# Mutational analysis of a minibinder against a Nonomuraea EFTu/EF1A C-terminal domain protein

The target is a translation elongation factor EFTu/EF1A C-terminal domain-containing protein from Nonomuraea, possibly represented by a single domain: MSKMDDFQGDQRRLLREMLTSGEPHFEVRLTLVKTEEGGRQGRIVHGYRPQLWIGQRLASGDMIHWDSRLYPRSDRGIKPGETGKALMFLLSLPSAVLQVGEHLEFYEGRRRVAIGEVLSAVNLP

The starting design is a minibinder of 63 residues: MNYSPEQQALLDLFHEVAEEVIGEQRAAAERRGEPFDLAEAKRRFEPDYRFYARYVQRMFAEQ

Predicted starting complex, target first:
Amino acid sequence: MSKMDDFQGDQRRLLREMLTSGEPHFEVRLTLVKTEEGGRQGRIVHGYRPQLWIGQRLASGDMIHWDSRLYPRSDRGIKPGETGKALMFLLSLPSAVLQVGEHLEFYEGRRRVAIGEVLSAVNLP
Amino acid sequence: MNYSPEQQALLDLFHEVAEEVIGEQRAAAERRGEPFDLAEAKRRFEPDYRFYARYVQRMFAEQ
Repeated sequence: MSKMDDFQGDQRRLLREMLTSGEPHFEVRLTLVKTEEGGRQGRIVHGYRPQLWIGQRLASGDMIHWDSRLYPRSDRGIKPGETGKALMFLLSLPSAVLQVGEHLEFYEGRRRVAIGEVLSAVNLP
Repeated sequence: MNYSPEQQALLDLFHEVAEEVIGEQRAAAERRGEPFDLAEAKRRFEPDYRFYARYVQRMFAEQ
């Protein structure tokens, strides 16, 4: 059993979801908050579903969060305190389109678990 | 635009999965008695291919 075979299996699953889901596709850079700084206890892996915040608020001041799904490039995922790349799916995206360079924050409830940046999106030249 | 053997394997994998999904779309159209346009089905995945190809290039550019 090789790492490349496992990686290609993970990529097949990711491609399957991408081509059947119909949701936007983004590549992002993520930096996970360190555990000692209030982040997660463990790494994130393929299929992780945090709440995404991109700075939007209702008139009430409440944050608008979006369900997201992340697929780290590494088959070992991304550990607290590490930076890595991932493919991001948004299950619902408002009419506002994420731009390359957009700052991202990811939450589990009220806990910020990661920050990130959009590297590319579908339909970019 | 040179791709390494590993990169090309992933791009080939894209086409393999795309053909599977298109086959399912065709089967579903046949069950509904609806026409199926193969060329249009393939064109609909072109933006996804471009996205995946850029992702693959960036994945290995860090190495």

The site on the target combines a helical face running from Met4 to Thr20, a strand surface that includes His25 to Glu27, Leu87 and Ser120 to Val122, and a loop from Arg73 to Asp75. The binder's first helix lies along the helical face, while its second reaches across to the strands and ends in a short loop.

All structures and effects described here are computed, and none is confirmed by experiment. Each variant is made from and compared with the reference, the best design so far.

## 1. p.Glu24Ile + p.Phe45Met + p.Met59Gln

Applied to the starting design, p.Glu24Ile + p.Phe45Met + p.Met59Gln is predicted to yield a looser binder. Ile24 in the first helix cannot keep the salt bridge to target Arg16. In the loop, polar Gln59 only grazes target Phe7, where methionine packs against both Phe7 and Arg73. Met45 preserves contact with target Leu19, so the other two mutations seem the likelier causes.

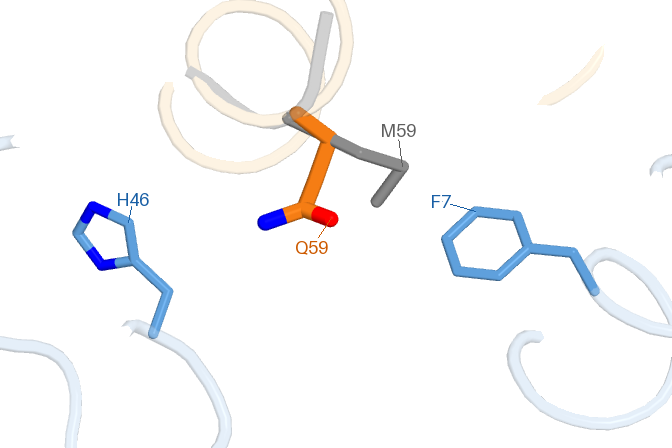
Position 59 (p.Met59Gln) with the old binder laid onto the new pose, showing the old side chain in gray, the new in orange, and target Phe7 and His46 in blue. Each close-up shows one of several predicted models, with close polar atoms joined by dashes; the discussion ignores those that don't recur across predictions.

## 2. p.Asp48Phe + p.Tyr52Phe

Modelling estimates that p.Asp48Phe + p.Tyr52Phe diminishes binding. Both second-helix positions still pack against the target helix, but the hydrogen bonds from Asp48 to target His25 and from Tyr52 to target Gln11 disappear. Nonpolar contact apparently does not compensate for these polar links.

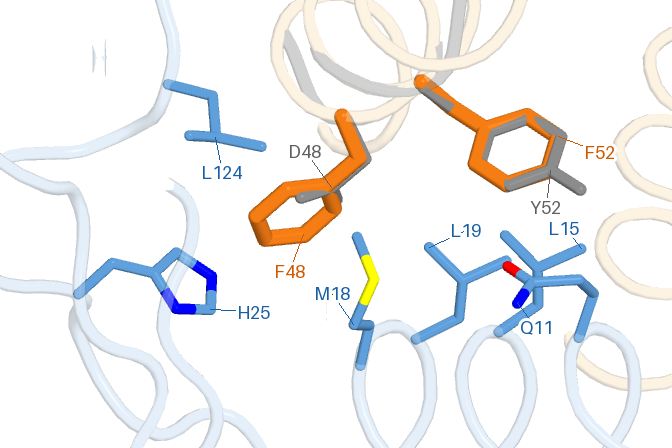
Mutations p.Asp48Phe + p.Tyr52Phe near target Gln11, Leu15, Leu19 and His25, with the old binder laid onto the new pose.

## 3. p.Glu16Lys + p.Arg58Gly + p.Glu62Ala

Predicted binding after p.Glu16Lys + p.Arg58Gly + p.Glu62Ala is better than that of the reference. The mutated positions give up salt bridges to target Arg12, Glu27, Arg73 and Lys85. However, binder Arg54 takes over the pairing with target Glu27 and adds a hydrogen bond to Ser120, suggesting that removing Arg58 admits a better-placed partner. All three mutations are carried forward.

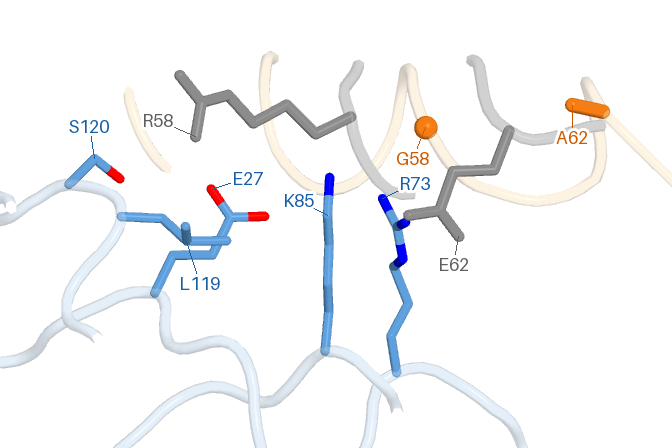
Mutations p.Arg58Gly + p.Glu62Ala beside target Glu27, Arg73, Lys85 and Ser120.

## 4. p.Phe14Leu + p.Glu24Val + p.Tyr55Leu

For p.Phe14Leu + p.Glu24Val + p.Tyr55Leu, the computed result is a large loss of binding, and the binder cannot be placed reliably. In the reference, Phe14 covers target Leu15 and Leu19, Glu24 pairs with target Arg16, and Tyr55 lies against target Leu14, Arg73 and Leu87. Removing two rings and a charge plausibly loosens both binder helices.

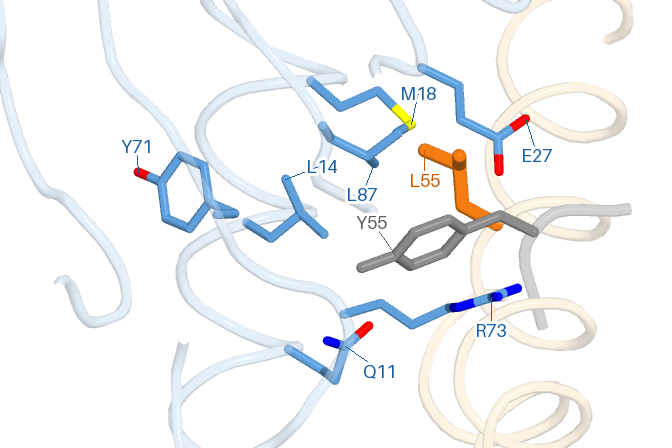
Mutation p.Tyr55Leu laid onto the earlier pose, near target Leu14, Arg73 and Leu87.

## 5. p.Phe51Leu + p.Tyr52Arg + p.Phe60His

With p.Phe51Leu + p.Tyr52Arg + p.Phe60His, predicted binding is sharply down. No dependable complex emerges, leaving only the old contacts as a guide. Phe51 rests on the target strands, Tyr52 on target Leu15, and Phe60 on target Met4 and Phe7. Smaller or more polar replacements probably suit these largely nonpolar surfaces poorly.

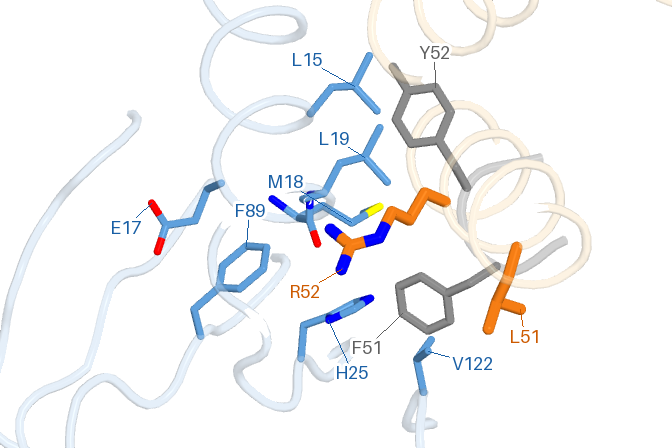
Mutations p.Phe51Leu + p.Tyr52Arg laid onto the earlier pose, near target Leu15, Met18, His25 and Val122.

## 6. p.Leu13Phe + p.Tyr52Met + p.Tyr55Trp

Variant p.Leu13Phe + p.Tyr52Met + p.Tyr55Trp has much lower predicted affinity than the reference, and its position on the target is uncertain. Methionine lacks the hydroxyl that Tyr52 offers target Gln11. The larger rings may also crowd the spaces that Leu13 fills beside target Leu15 and Tyr55 beside target Leu87.

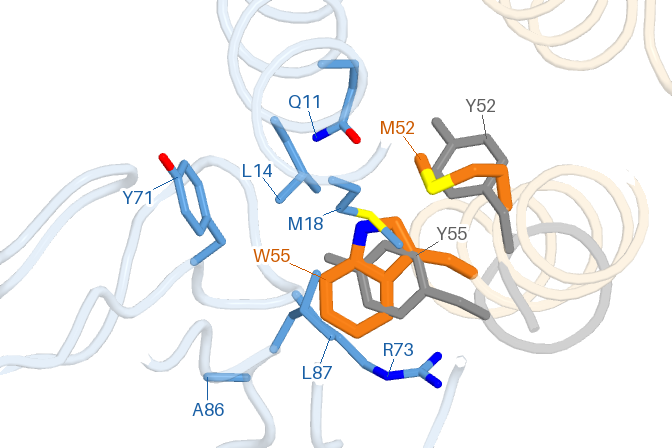
Mutations p.Tyr52Met + p.Tyr55Trp with target Gln11, Leu14, Arg73 and Leu87.

## 7. p.Phe51Lys + p.Gly58Arg

Introducing p.Phe51Lys + p.Gly58Arg is expected to yield a far looser binder. Lys51 leaves the target patch around Phe26 and Leu87 and touches only Val122 and Asn123, consistent with the cost of burying a charge. Restored Arg58 reclaims target Glu27, while Arg54 loses its bonds to target Glu27 and Ser120, as though the two arginines compete.

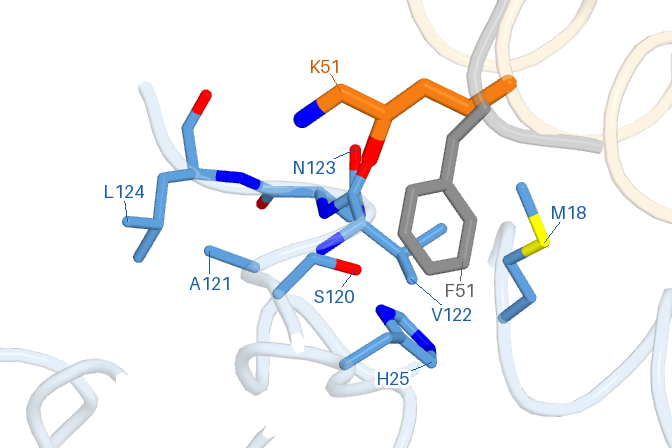
Mutation p.Phe51Lys beside target His25, Val122 and Asn123.

## 8. p.Phe51Lys + p.Tyr55Lys

The calculations estimate that p.Phe51Lys + p.Tyr55Lys weakens binding. Both aromatic rings pack against target Leu87 in the reference, whereas neither lysine holds a stable contact. The binder shifts, and Asp48 and Arg54 lose their polar links to the strands. The contacts do not explain why the penalty is milder than in the preceding variant.

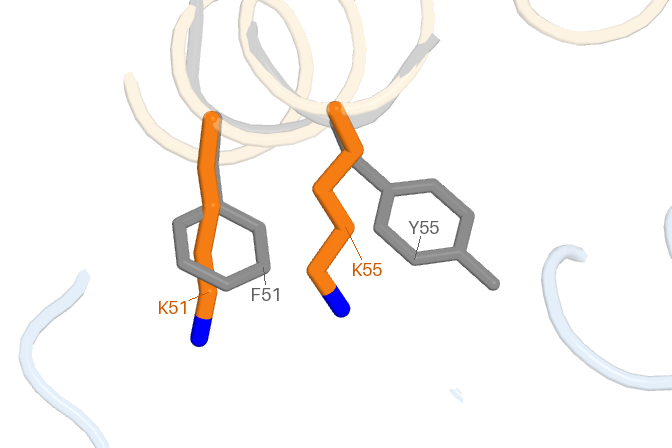
Mutations p.Phe51Lys + p.Tyr55Lys with the old binder laid onto the new pose and no target residue near enough to draw.

## 9. p.Glu6Gln + p.Leu10Met + p.Phe51Met

After p.Glu6Gln + p.Leu10Met + p.Phe51Met, modelled binding is better than that of the reference. Met51 keeps most of the ring's contacts and adds target Ser120 and Ala121, perhaps because a flexible nonpolar chain follows the strand surface more closely. Met10 reaches target Gln8 as well as Gln11, while Gln6 lets go of target Met4. The three mutations enter the reference together, their separate shares unresolved.

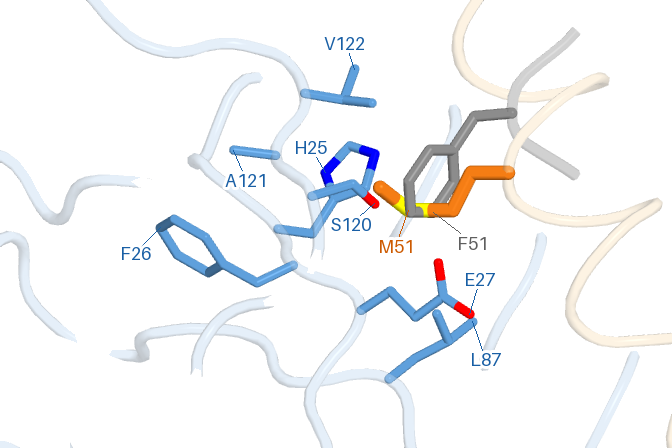
Mutation p.Phe51Met among target Phe26, Leu87, Ser120, Ala121 and Val122.

## 10. p.Val17Asn + p.Pro47Phe + p.Met59Ile

The prediction for p.Val17Asn + p.Pro47Phe + p.Met59Ile is a large loss of binding, with no trustworthy arrangement of the complex. Asparagine puts a polar amide where Val17 meets target Leu15 and Arg16. Added bulk at Pro47, beside target Val122, or branching at Met59, beside target Phe7, could also disturb the fit.

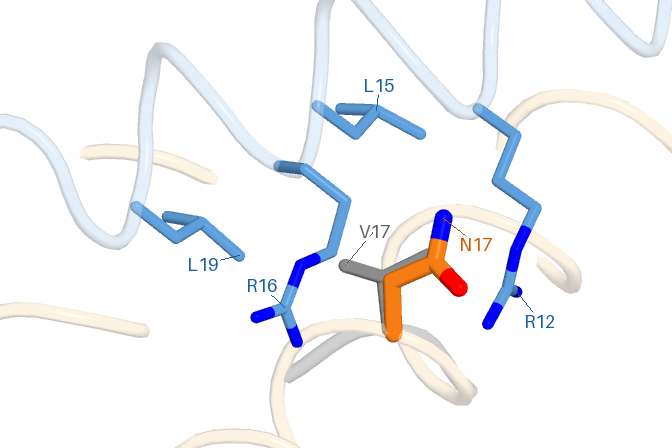
Mutation p.Val17Asn laid onto the earlier pose, near target Arg12, Leu15, Arg16 and Leu19.

## 11. p.Leu13Val + p.Met59Leu

With p.Leu13Val + p.Met59Leu on the binder, predicted binding is up. The smaller Val13 retains target Arg12 and Leu15 and trades Gln11 for Gln8. Leu59 keeps target Phe7 and reaches Ser74 and Asp75, while Arg54 gains a backbone hydrogen bond with target Arg73. Closer engagement of the target loop may account for the gain, and both mutations are retained.

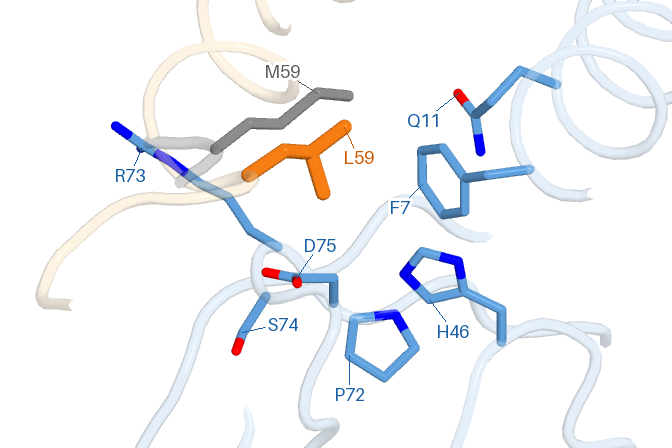
Mutation p.Met59Leu beside target Phe7, Arg73, Ser74 and Asp75.

## 12. p.Ala39Ser + p.Asp48His + p.Met51Lys

Variant p.Ala39Ser + p.Asp48His + p.Met51Lys has far lower computed affinity. Lys51 exchanges methionine's broad packing for a hydrogen bond to the backbone of target Val122. His48 loses the bond to target His25, and Arg54 parts from target Glu27. Position 39 makes no lasting contact in either form, so the damage probably lies at the strands.

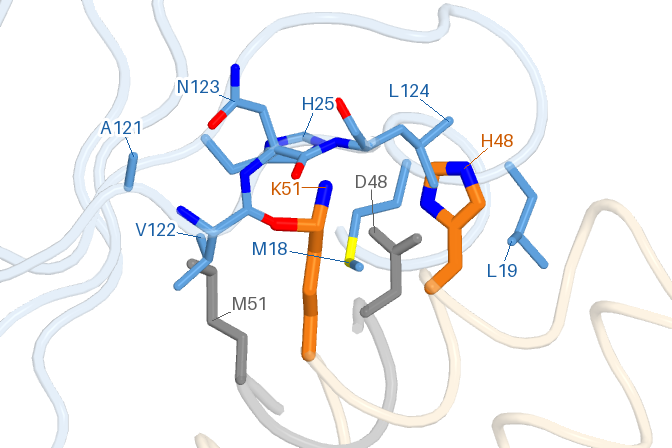
Mutations p.Asp48His + p.Met51Lys with target Met18, Leu19, His25 and Val122.

## 13. p.Met51Leu + p.Tyr52His

Applied to the reference, p.Met51Leu + p.Tyr52His is predicted to yield a much looser binder. Leu51 keeps target Leu87 and Val122 but misses Phe26, Ser120 and Ala121. His52 still touches target Leu15 but no longer bonds to Gln11. Reach and shape therefore appear to matter as well as chemical class.

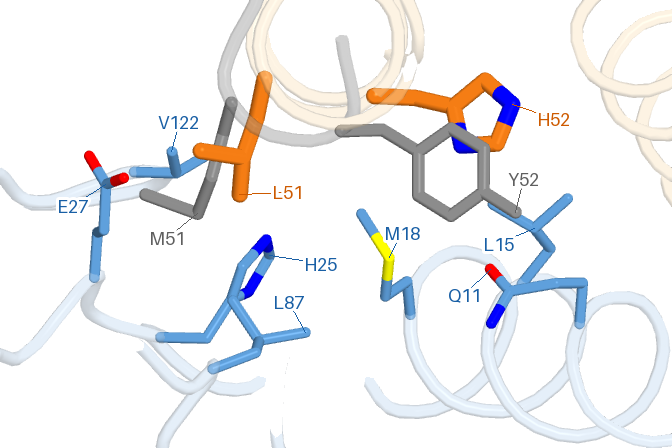
Mutations p.Met51Leu + p.Tyr52His with target Gln11, Leu15, Leu87 and Val122.

## 14. p.Ala18Trp + p.Glu20Lys + p.Met51Gln

Modelling indicates that p.Ala18Trp + p.Glu20Lys + p.Met51Gln greatly diminishes binding, leaving the complex poorly defined. Any of the three could contribute. Tryptophan adds bulk where Ala18 skims target Leu19, Lys20 reverses the charge that pairs with target Arg12, and Gln51 brings an amide to the nonpolar patch around target Leu87.

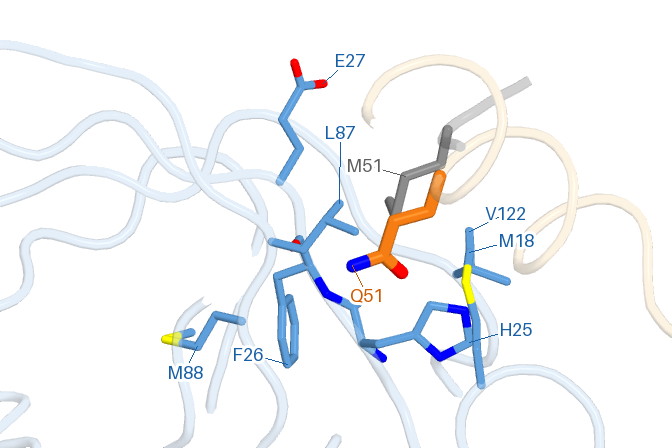
Mutation p.Met51Gln laid onto the earlier pose, near target Phe26, Leu87 and Val122.

## 15. p.Glu20Met + p.Val21Trp

Expected binding after p.Glu20Met + p.Val21Trp is far worse than that of the reference, and no reliable binding mode is found. Neutral methionine cannot reproduce the salt bridge from Glu20 to target Arg12. Tryptophan may also be too large for the spot where Val21 meets target Thr20.

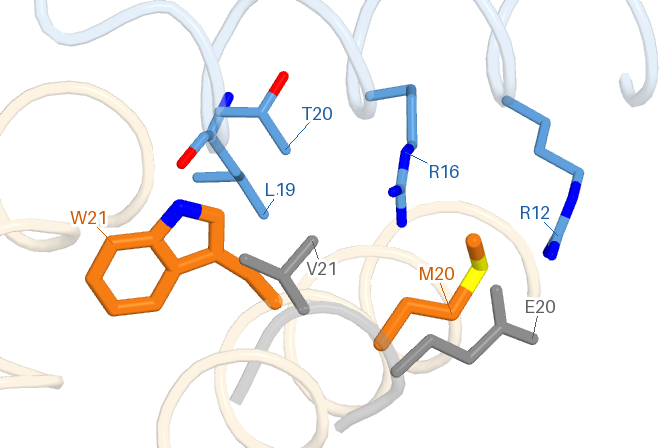
Mutations p.Glu20Met + p.Val21Trp laid onto the earlier pose, near target Arg12, Arg16 and Thr20.

## 16. p.Ala9Met + p.Tyr52Val + p.Phe60Trp

For p.Ala9Met + p.Tyr52Val + p.Phe60Trp, the result is a large predicted loss of binding, with the binder's placement in doubt. Valine cannot supply the hydrogen bond from Tyr52 to target Gln11. Tryptophan may overfill the niche of Phe60 among target Met4, Phe7 and Asp75. Ala9 only brushes the target, so the effect of enlarging it is unclear.

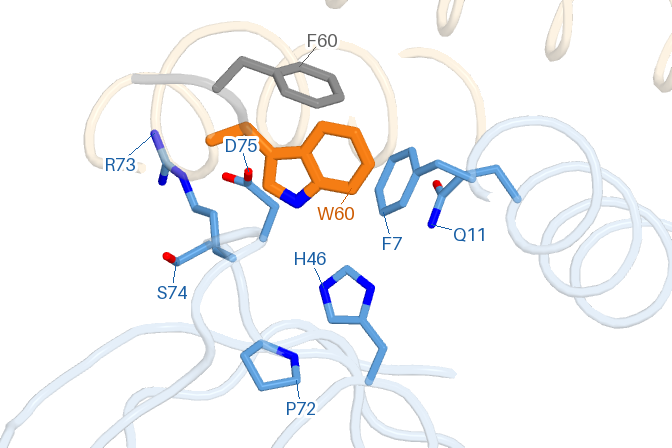
Mutation p.Phe60Trp laid onto the earlier pose, near target Phe7, Ser74 and Asp75.

## 17. p.Ala9Ser + p.Arg54Gly + p.Phe60Ile

With p.Ala9Ser + p.Arg54Gly + p.Phe60Ile, computed binding falls steeply. Gly54 loses the arginine's bonds to target Glu27, Arg73 and Ser120, and Ile60 lacks the ring's hold on target Met4, Phe7 and Asp75. A new hydrogen bond from Ser9 to target Gln8 is evidently too little to offset these losses.

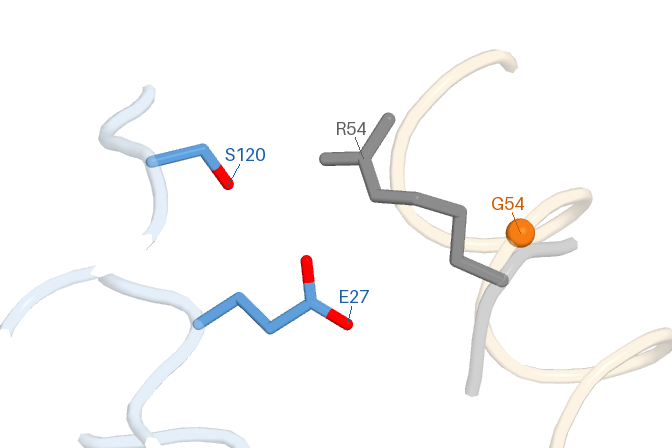
Mutation p.Arg54Gly beside target Glu27 and Ser120.

## 18. p.Val13Ala + p.Asp48Val + p.Met51His

Variant p.Val13Ala + p.Asp48Val + p.Met51His has much lower predicted affinity. Ala13 scarcely reaches target Leu15, Val48 cannot hydrogen-bond to target His25, and His51 retains only target Val122. The loss probably reflects thinner contact with both the helical face and the strands.

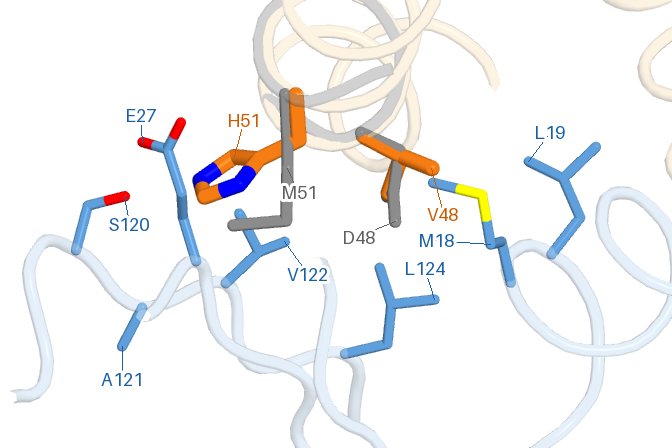
Mutations p.Asp48Val + p.Met51His with target Met18, Val122 and Leu124.

## The resulting design and the preferences of the site

The best design is variant 11, which is predicted to bind far better than the start. It carries p.Glu6Gln + p.Leu10Met + p.Leu13Val + p.Glu16Lys + p.Phe51Met + p.Arg58Gly + p.Met59Leu + p.Glu62Ala.

Its sequence is: MNYSPQQQAMLDVFHKVAEEVIGEQRAAAERRGEPFDLAEAKRRFEPDYRMYARYVQGLFAAQ

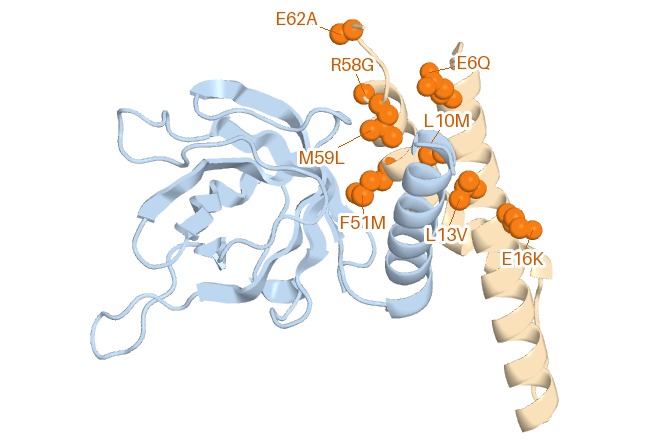
The whole final complex, with the target in pale blue, the binder in pale orange and side chains that differ from the start as orange spheres.

Because every variant combines mutations, preferences at single positions remain inferences. Along the binder's first helix, the predictions favor nonpolar Met10, Val13, Phe14, Val17 and Val21 against the target helix, with Glu20 and Glu24 pairing with target Arg12 and Arg16. In the binder's terminal loop, they favor Leu59 and Phe60 against target Phe7 and Asp75.

On the second helix, position 51 appears to need a nonpolar side chain that spans target Phe26, Leu87 and Val122, with methionine in the best design and phenylalanine also accommodated. Around it, the favored polar links run from Asp48 to target His25, from Tyr52 and Tyr55 to target Gln11, and from Arg54 to target Glu27 and Ser120. The ring of Tyr55 also packs against target Arg73 and Leu87.

The predictions disfavor leucine or a polar or charged residue at position 51, a competing arginine at 58, and bulky rings at 13 or 21. Every variant that replaces Asp48, Tyr52, Arg54, Tyr55 or Phe60 is modelled to bind less well, whereas the original salt bridges at binder positions 16, 58 and 62 appear dispensable.